How can an antibody grip a surface where oily side chains lie among negative charges? This site on a Flavobacterium plasmid stabilization system protein mixes the two, and covering a charge without giving it a partner generally costs energy.

The target sequence is: MIFEVVIEPRAILDIQDAIDYYESKQSGLGEYFYEVIDGHIETLTKNPFFQIRYKDYHGFPTKKFPFIIFYFIDEKLKTIYILSVFNTSLSPSKYPK

The starting antibody Fv is: VH: EVTLKESGPALVKPTQTLTLTCTFSGFSISSVSIDVGWIRQPPGKALEWLANIYLLDRKTYNPSLKNRLTISKDTSKNQVVLTMTNMDPVDTATYYCAREDRSARIVWGQGTMVTVSS VL: DIQMTQSPSSLSASVGDRVTITCLASEDIRSYLAWYQQKPGKAPKLLIYAASNLQSGVPSRFSGSGSGTDYTLTISSLQPEDFATYYCQQIRLNKWTFGGGTKVEIK

The predicted pose of the binder on its target:
């Protein structure tokens, strides 16, 4: 079963901010971060159901980097909506509600 | 300062393929996750979205035009390229490239007029 | 395939009138909606982003509201310079779908 992916503008901006941050620390690190995120999104398109479940969304902690991908599953449309990519070094109070 | 500028032919004959390029300065398209896309407007008619490229090479197309459109990146020239096949006089329009900014707003190029006629 | 239904397609109003333009999305766009003003021969000008945020330099008589699928642009007191066509645009779905436009004419 393959799901379509929508990456919301907030999530796109979260990814861009992280890419820029890591690239400023080391050349090529931003691209590595991006590849890790893309790989996680690909995993979700194949099976989105086994990740952490919250009330209205799911969370997928990333490998290698301290982030959680927050997403919503629309089973009717066979679509996952990537809502945000959140830095786990920040307060949990900033998680999506 | 990030800028973007459209370039391509001002005149295209019916059935020909249109190729438009959007050239960026002030940022590199090779490491960008944000959407870059194309919009057109026929004279006196509504704005019409055409295609987006984002997140490494993920692409979306206007469903009514998807069989005629191809969007791609040329990272060596820092450009996004739109190809539209089988042009018709109804495709006469101003074509804009655009990108999202860090506030999730759309930043537009100046636009380029493309006329399709014999 | 998201559809954006904008209404009315045209209207005429007097200087000082309150004008309301609506935009209906065929699915939830979570306030990822922009409003533009376009005058003849000009590129569109951003008025409102994220459904309700006023763009810098835009007069405060313009406001945006709504959530989910239903969105509204309001001009609280129409001015002569507000003669233009207005467009909504959703950007949630990795697509930039526009409404059909509303032409506002000043009586």
């Amino acid at each position: 079963m393959i799901f379509e992916v929508v990456i919301e503008p907030r999530a796109i901006l979260d990814i861009q901010d992280a890419i820029d941050y890591y690239e400023s620390k080391q050349s090529g690190l931003g691209e590595y971060f991006y590849e890790v995120i893309d790989g996680h999104i690909e995993t979700l398109t194949k099976n989105p159901f086994f990740q952490i479940r919250y009330k209205d969304y799911h969370g997928f902690p990333t490998k290698k980097f301290p982030f959680i991908i927050f997403y919503f599953i629309d089973e009717k449309l066979k679509t996952i909506y990537i809502l945000s990519v959140f830095n786990t070094s920040l307060s949990p109070s900033k998680y999506p509600k | 300062e990030v800028t973007l500028k459209e370039s391509g032919p001002a005149l295209v004959k019916p059935t020909q393929t249109l190729t438009l390029t959007c050239t960026f300065s002030g940022f590199s398209i090779s490491s960008v996750s944000i959407d870059v896309g194309w919009i057109r407007q026929p004279p006196g008619k509504a704005l019409e979205w055409l295609a987006n490229i984002y997140l490494l090479d993920r692409k979306t197309y206007n469903p009514s035009l998807k069989n005629r459109l191809t969007i791609s990146k040329d990272t060596s020239k820092n450009q996004v390229v739109l190809t539209m096949t089988n042009m018709d006089p109804v495709d006469t329009a101003t074509y804009y490239c655009a990108r999202e900014d860090r506030s999730a707003r759309i930043v537009w190029g100046q636009g380029t007029m493309v006329t399709v006629s014999s | 395939d998201i559809q954006m239904t904008q209404s009315p397609s045209s209207l005429s109003a007097s200087v000082g009138d309150r004008v309301t333009i609506t935009c209906l999305a065929s699915e939830d766009i979570r306030s990822y909606l922009a409003w533009y003003q376009q005058k003849p021969g000009k590129a569109p000008k951003l008025l409102i982003y994220a459904a309700s945020n006023l763009q810098s330099g835009v007069p405060s008589r313009f406001s945006g509201s709504g959530s989910g699928t239903d969105y509204t642009l309001t001009i609280s007191s129409l001015q002569p310079e507000d003669f233009a066509t207005y467009y909504c645009q959703q950007i949630r779905l990795n697509k930039w779908t526009f409404g059909g436009g509303t032409k506002v004419e000043i009586k």

Every structure and outcome here is a plausible guess from computation, not a measurement. HC and LC mark the antibody's heavy and light chains, each numbered sequentially, and residues without a prefix belong to the target. Each trial alters the template, the best design so far.

What happens with LC E27S and LC I91L? The glutamate grazes Y81, and the isoleucine rests against P9. The variant ranks far worse, with no reliable placement on the target. Leucine's different branching may fit the proline ring poorly, though either substitution could be responsible.

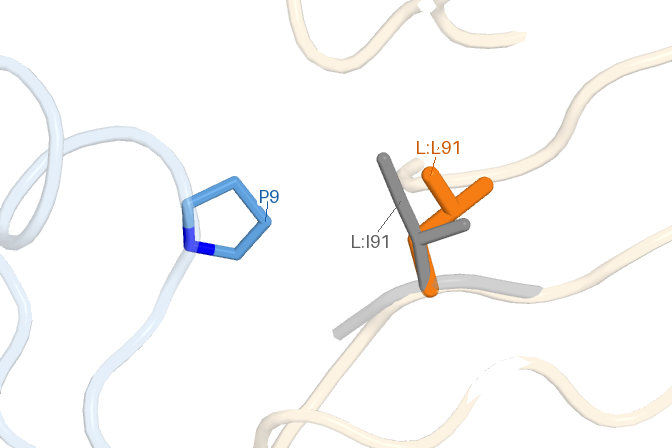
LC I91L is overlaid on the template's pose near P9, with the old side chain gray, the new one orange and target residues blue. In every panel, a dashed line is a polar contact in that particular model; the text counts only contacts that most of the models share.

How do HC S33G and HC R102P fare? The serine hydrogen-bonds to Q16 and the I12 backbone and touches I15, while the arginine forms salt bridges with D17 and D20. Predicted affinity is much lower, and the binding position becomes uncertain. Losing these polar side chains probably matters, and both glycine and proline can reshape a loop.

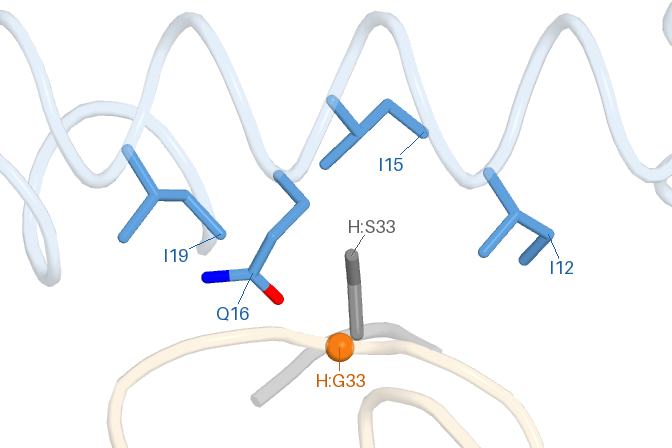
HC S33G is shown in the template's pose beside I12, I15, Q16 and I19.

What if HC D101V and LC R92M replace charges with nonpolar groups? The aspartate only brushes L13, whereas the arginine lies against Y81 and pairs with E8. This is expected to hurt badly, and no dependable complex emerges. Methionine's inability to form the salt bridge is a likely cause.

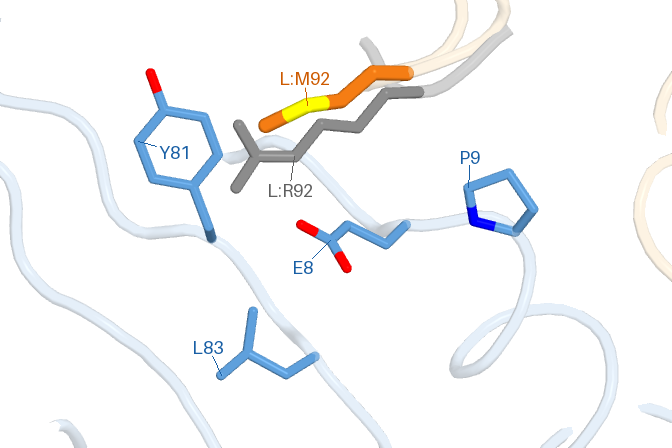
LC R92M is overlaid near E8, P9, Y81 and L83.

Where do LC R30H and LC L93F rank? This arginine also pairs with E8, and the leucine touches V6. The variant falls far below the template. Its contacts cannot be trusted, but histidine, shorter and mostly neutral, is plausibly a poorer partner for E8.

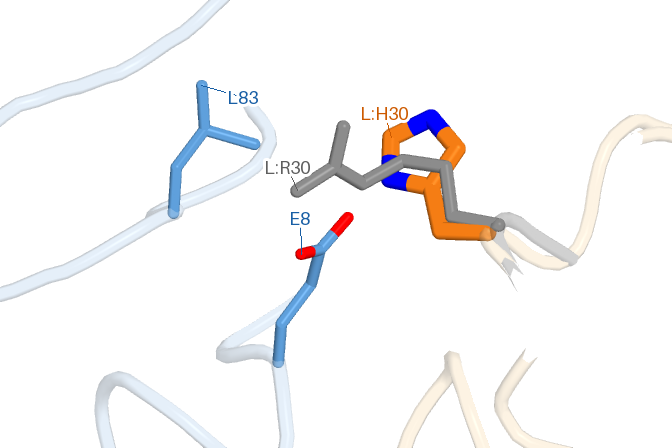
LC R30H appears in the template's pose with E8 and L83.

What comes of HC L55F with LC R30D? The leucine nestles among I7, I15 and Y34, and the arginine is again the partner of E8. Predicted affinity drops sharply, leaving no clear docking position. Aspartate may repel E8, and phenylalanine may crowd the leucine's niche.

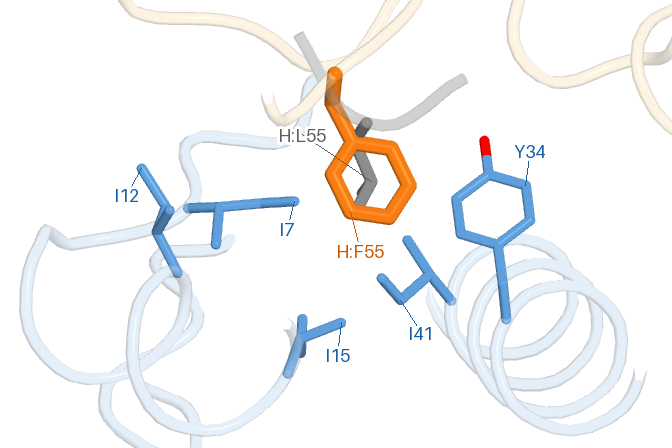
HC L55F is drawn with I7, I12, I15, Y34 and I41.

Do HC Y54R and HC L55V help or hurt? Both original residues contact I7, and the leucine also reaches I15 and Y34. They are expected to hurt greatly, and the modelled complex is unreliable. A charge beside a shortened side chain probably covers this oily patch poorly.

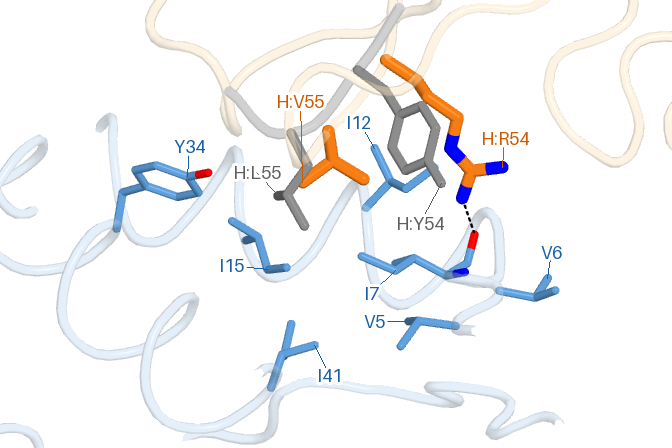
HC L55V and HC Y54R are shown with target residues including I7, I15 and Y34.

What about HC Y54M with LC Y32E? The HC tyrosine touches I7, while the LC tyrosine lies over E8 and P9 and hydrogen-bonds to the R10 backbone. The pair ranks far worse, without a trustworthy pose. Removing both rings may cost packing, and the new glutamate would sit near the like-charged E8.

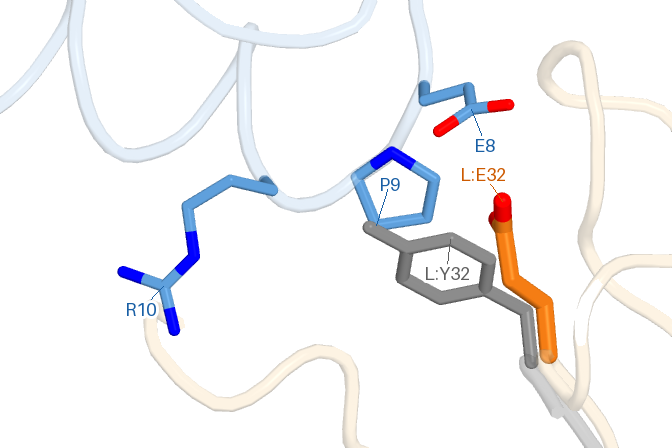
LC Y32E is overlaid beside E8, P9 and R10.

How does the template respond to HC S33M and HC L55V? The serine bonds to I12 and Q16, and the leucine occupies the patch around I15 and Y34. Predicted affinity is far lower, and no placement is convincing. Methionine may be too bulky for the serine's spot, and valine too short for the leucine's.

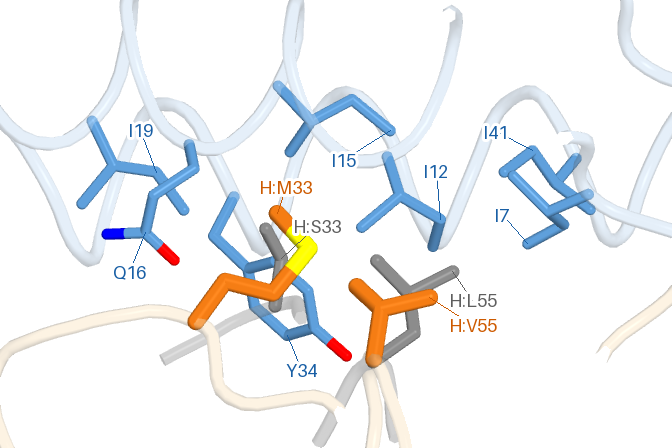
HC S33M and HC L55V are overlaid near I7, I12, I15, Q16 and Y34.

What do HC S103E and LC L93F do together? The serine skims L13, and the leucine contacts V6. This variant ranks better and becomes the template. The glutamate still only skims L13, but the phenylalanine now leans on Y81. Elsewhere, HC R102 gains contact with Q16, and HC S33 loses its bond to the I12 backbone. Aromatic packing could explain the gain, though neither substitution is tested alone. The result also casts suspicion on LC R30H in the earlier pairing with LC L93F.

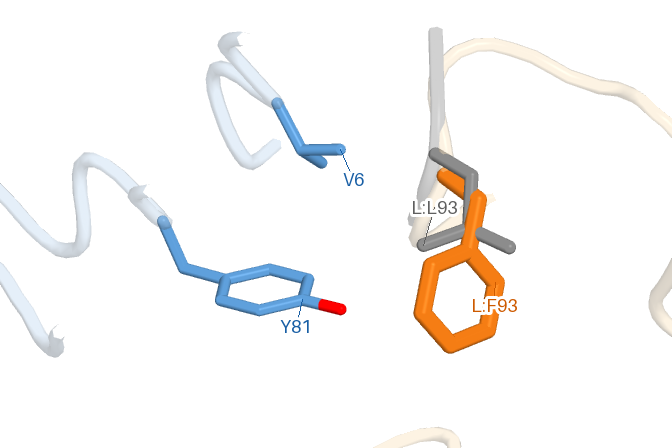
LC L93F is shown with V6 and Y81.

Which way do HC R102N and LC Y32W move the ranking? The arginine engages Q16, D17 and D20, and the tyrosine spans E8 to R10. The variant ranks far worse. Asparagine merely brushes L13, while tryptophan covers P9 and R10 without the backbone hydrogen bond. The lost salt bridges and hydrogen bond probably outweigh anything the larger ring offers.

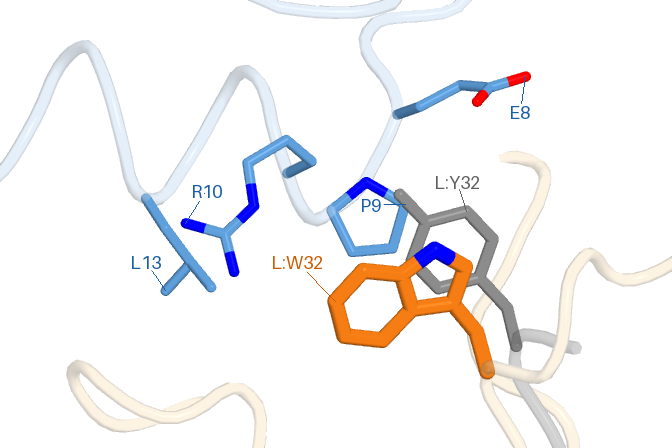
LC Y32W is drawn beside E8, P9, R10 and L13.

What follows from HC I34V and LC Y32N? The isoleucine now only grazes Q16, while the tyrosine holds E8, P9 and R10. Predicted affinity falls steeply, and the pose is unresolved. Asparagine can form hydrogen bonds, but it probably lacks the reach and flat surface of tyrosine.

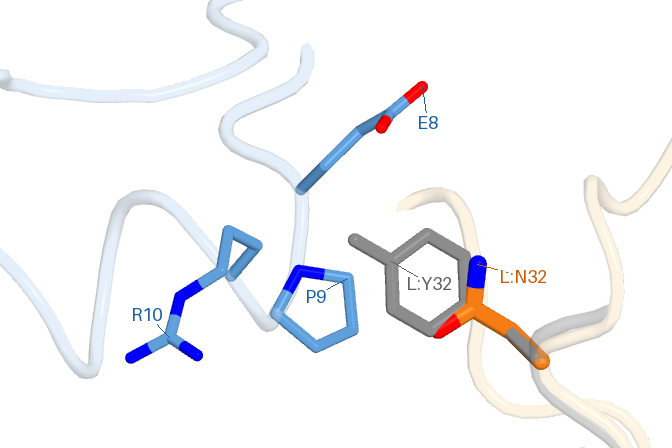
LC Y32N is placed in the template's pose beside E8, P9 and R10.

How does LC I91W fare alongside the reversal LC F93L? The isoleucine sits against P9 and the phenylalanine against Y81. The pair is expected to hurt severely and yields no credible complex. Tryptophan may overfill the space by P9, while leucine presumably gives up the aromatic contact.

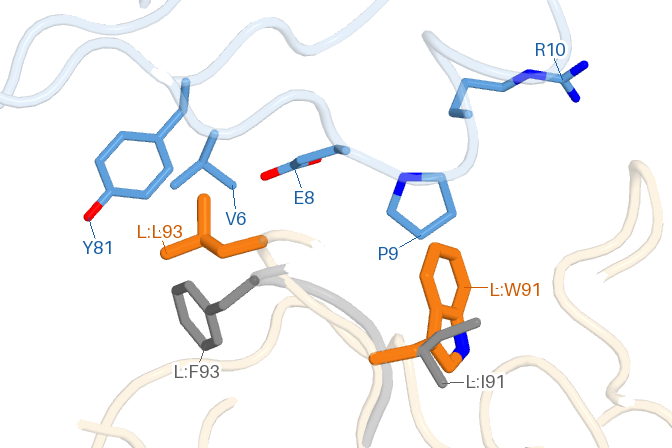
LC F93L and LC I91W are overlaid near V6, E8, P9, R10 and Y81.

What if HC L55A accompanies LC Y32W? In this template the leucine touches I7 and Y34, and the tyrosine still bonds to the R10 backbone. Predicted affinity is much lower, with no settled binding position. Alanine probably leaves the oily patch underfilled, and tryptophan lacks the tyrosine's hydroxyl.

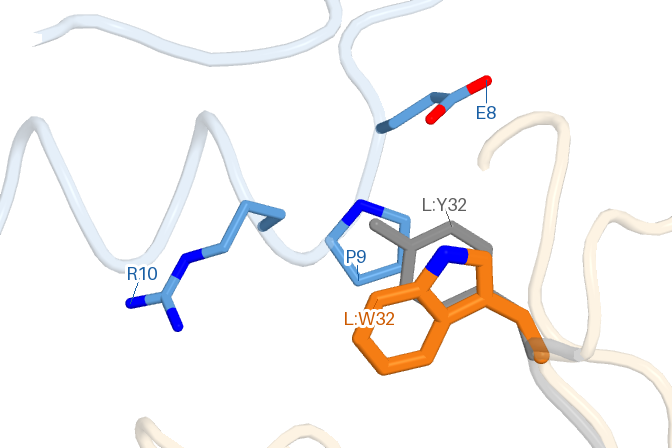
LC Y32W is overlaid near E8, P9 and R10.

Where do HC S31D and LC R92W lead? The serine has no consistent contact, while the arginine holds E8 and Y81. The design ranks far worse. The antibody docks differently, with tryptophan against P61, T62 and K63 and the aspartate still unpartnered. This suggests that the arginine helps fix the original orientation.

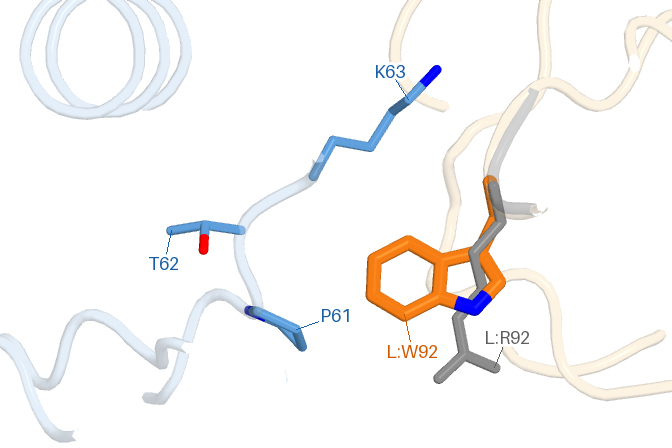
LC R92W is shown with P61, T62 and K63, with the template laid onto the variant's pose.

What is the effect of HC S31R with HC D35I? The serine lacks a steady partner, and the aspartate lightly touches I12. Predicted affinity is higher, and both substitutions enter the template. The arginine forms a salt bridge with E23, while isoleucine remains in only light contact with I12. The new charge pair is a likely reason, although removing an acid near a nonpolar residue may also contribute.

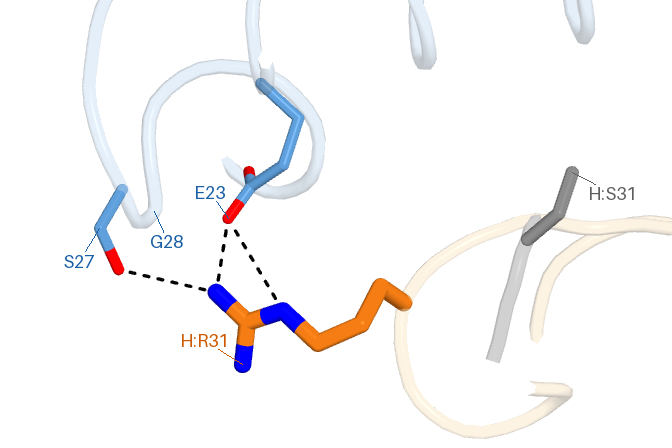
HC S31R is shown with E23, S27 and G28, with the earlier antibody laid onto the variant's pose.

How do LC R92E and LC N94H compare with this template? The arginine pairs with E8, and the asparagine hydrogen-bonds to the I7 backbone. They rank far worse, and no reliable pose results. Glutamate probably repels E8, and histidine may not match the geometry of the backbone bond.

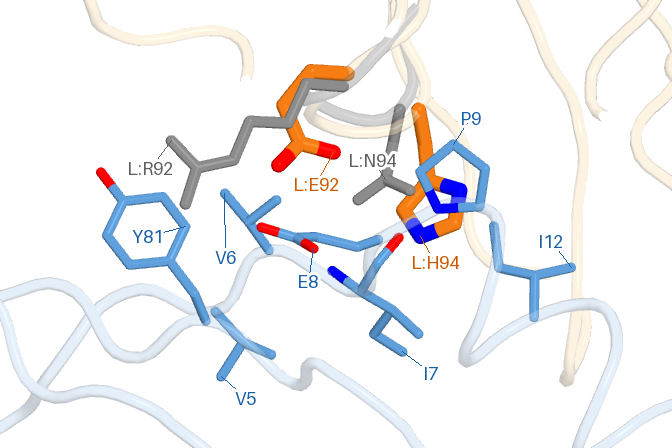
LC R92E and LC N94H are overlaid near target residues including I7, E8 and Y81.

What does HC L55Q bring in combination with LC R92W? The leucine now rests on I15 and Y34, and the arginine on E8 and Y81. Predicted affinity is far lower. The antibody shifts, leaving glutamine loosely beside D38, I41, E42 and T45, and the tryptophan against K46 and N47 with a backbone hydrogen bond to K46. Both trials containing LC R92W change the pose, which again points to the arginine as an anchor.

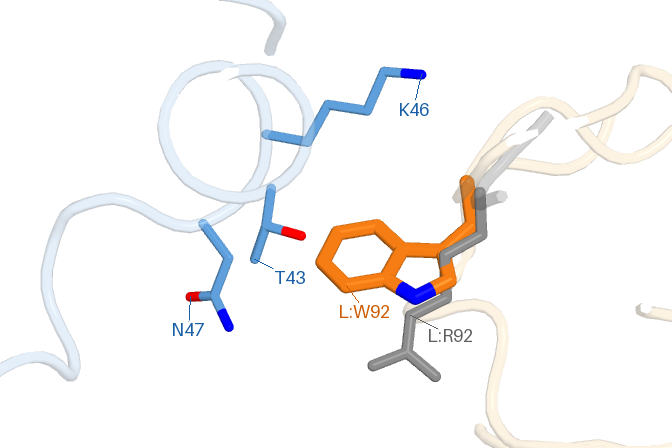
LC R92W is shown with T43, K46 and N47, with the template laid onto the variant's pose.

The best design overall carries HC S31R, HC D35I, HC S103E and LC L93F. It ranks far better than the start, and its interface is predicted with moderate confidence.

Its sequence is: VH: EVTLKESGPALVKPTQTLTLTCTFSGFSISRVSIIVGWIRQPPGKALEWLANIYLLDRKTYNPSLKNRLTISKDTSKNQVVLTMTNMDPVDTATYYCAREDREARIVWGQGTMVTVSS VL: DIQMTQSPSSLSASVGDRVTITCLASEDIRSYLAWYQQKPGKAPKLLIYAASNLQSGVPSRFSGSGSGTDYTLTISSLQPEDFATYYCQQIRFNKWTFGGGTKVEIK

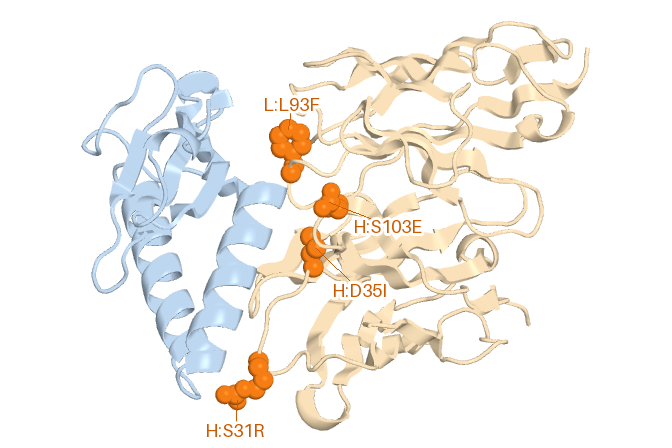
The whole complex shows the target in pale blue, the antibody in pale orange and the side chains that differ from the start as orange spheres.

What, then, does this target want? Substitutions come in pairs here, so preferences at single positions are inferences. The predictions favor arginines facing the target's acids: LC R30 and LC R92 at E8, HC R102 at D17, and HC R31 at E23. HC R58, never varied, pairs similarly with D38.

Between these charges, they favor closely fitted nonpolar side chains, with HC L55 against I15 and Y34, LC I91 against P9, and an aromatic LC F93 against V6 and Y81. They also favor keeping the ring of HC Y54 and the hydrogen bonds from LC Y32 and LC N94 to the target's backbone and from the small HC S33 to Q16. The changes to avoid, by these predictions, are placing acids near E8, replacing the paired arginines, and resizing the snug residues HC L55, LC Y32 and LC I91.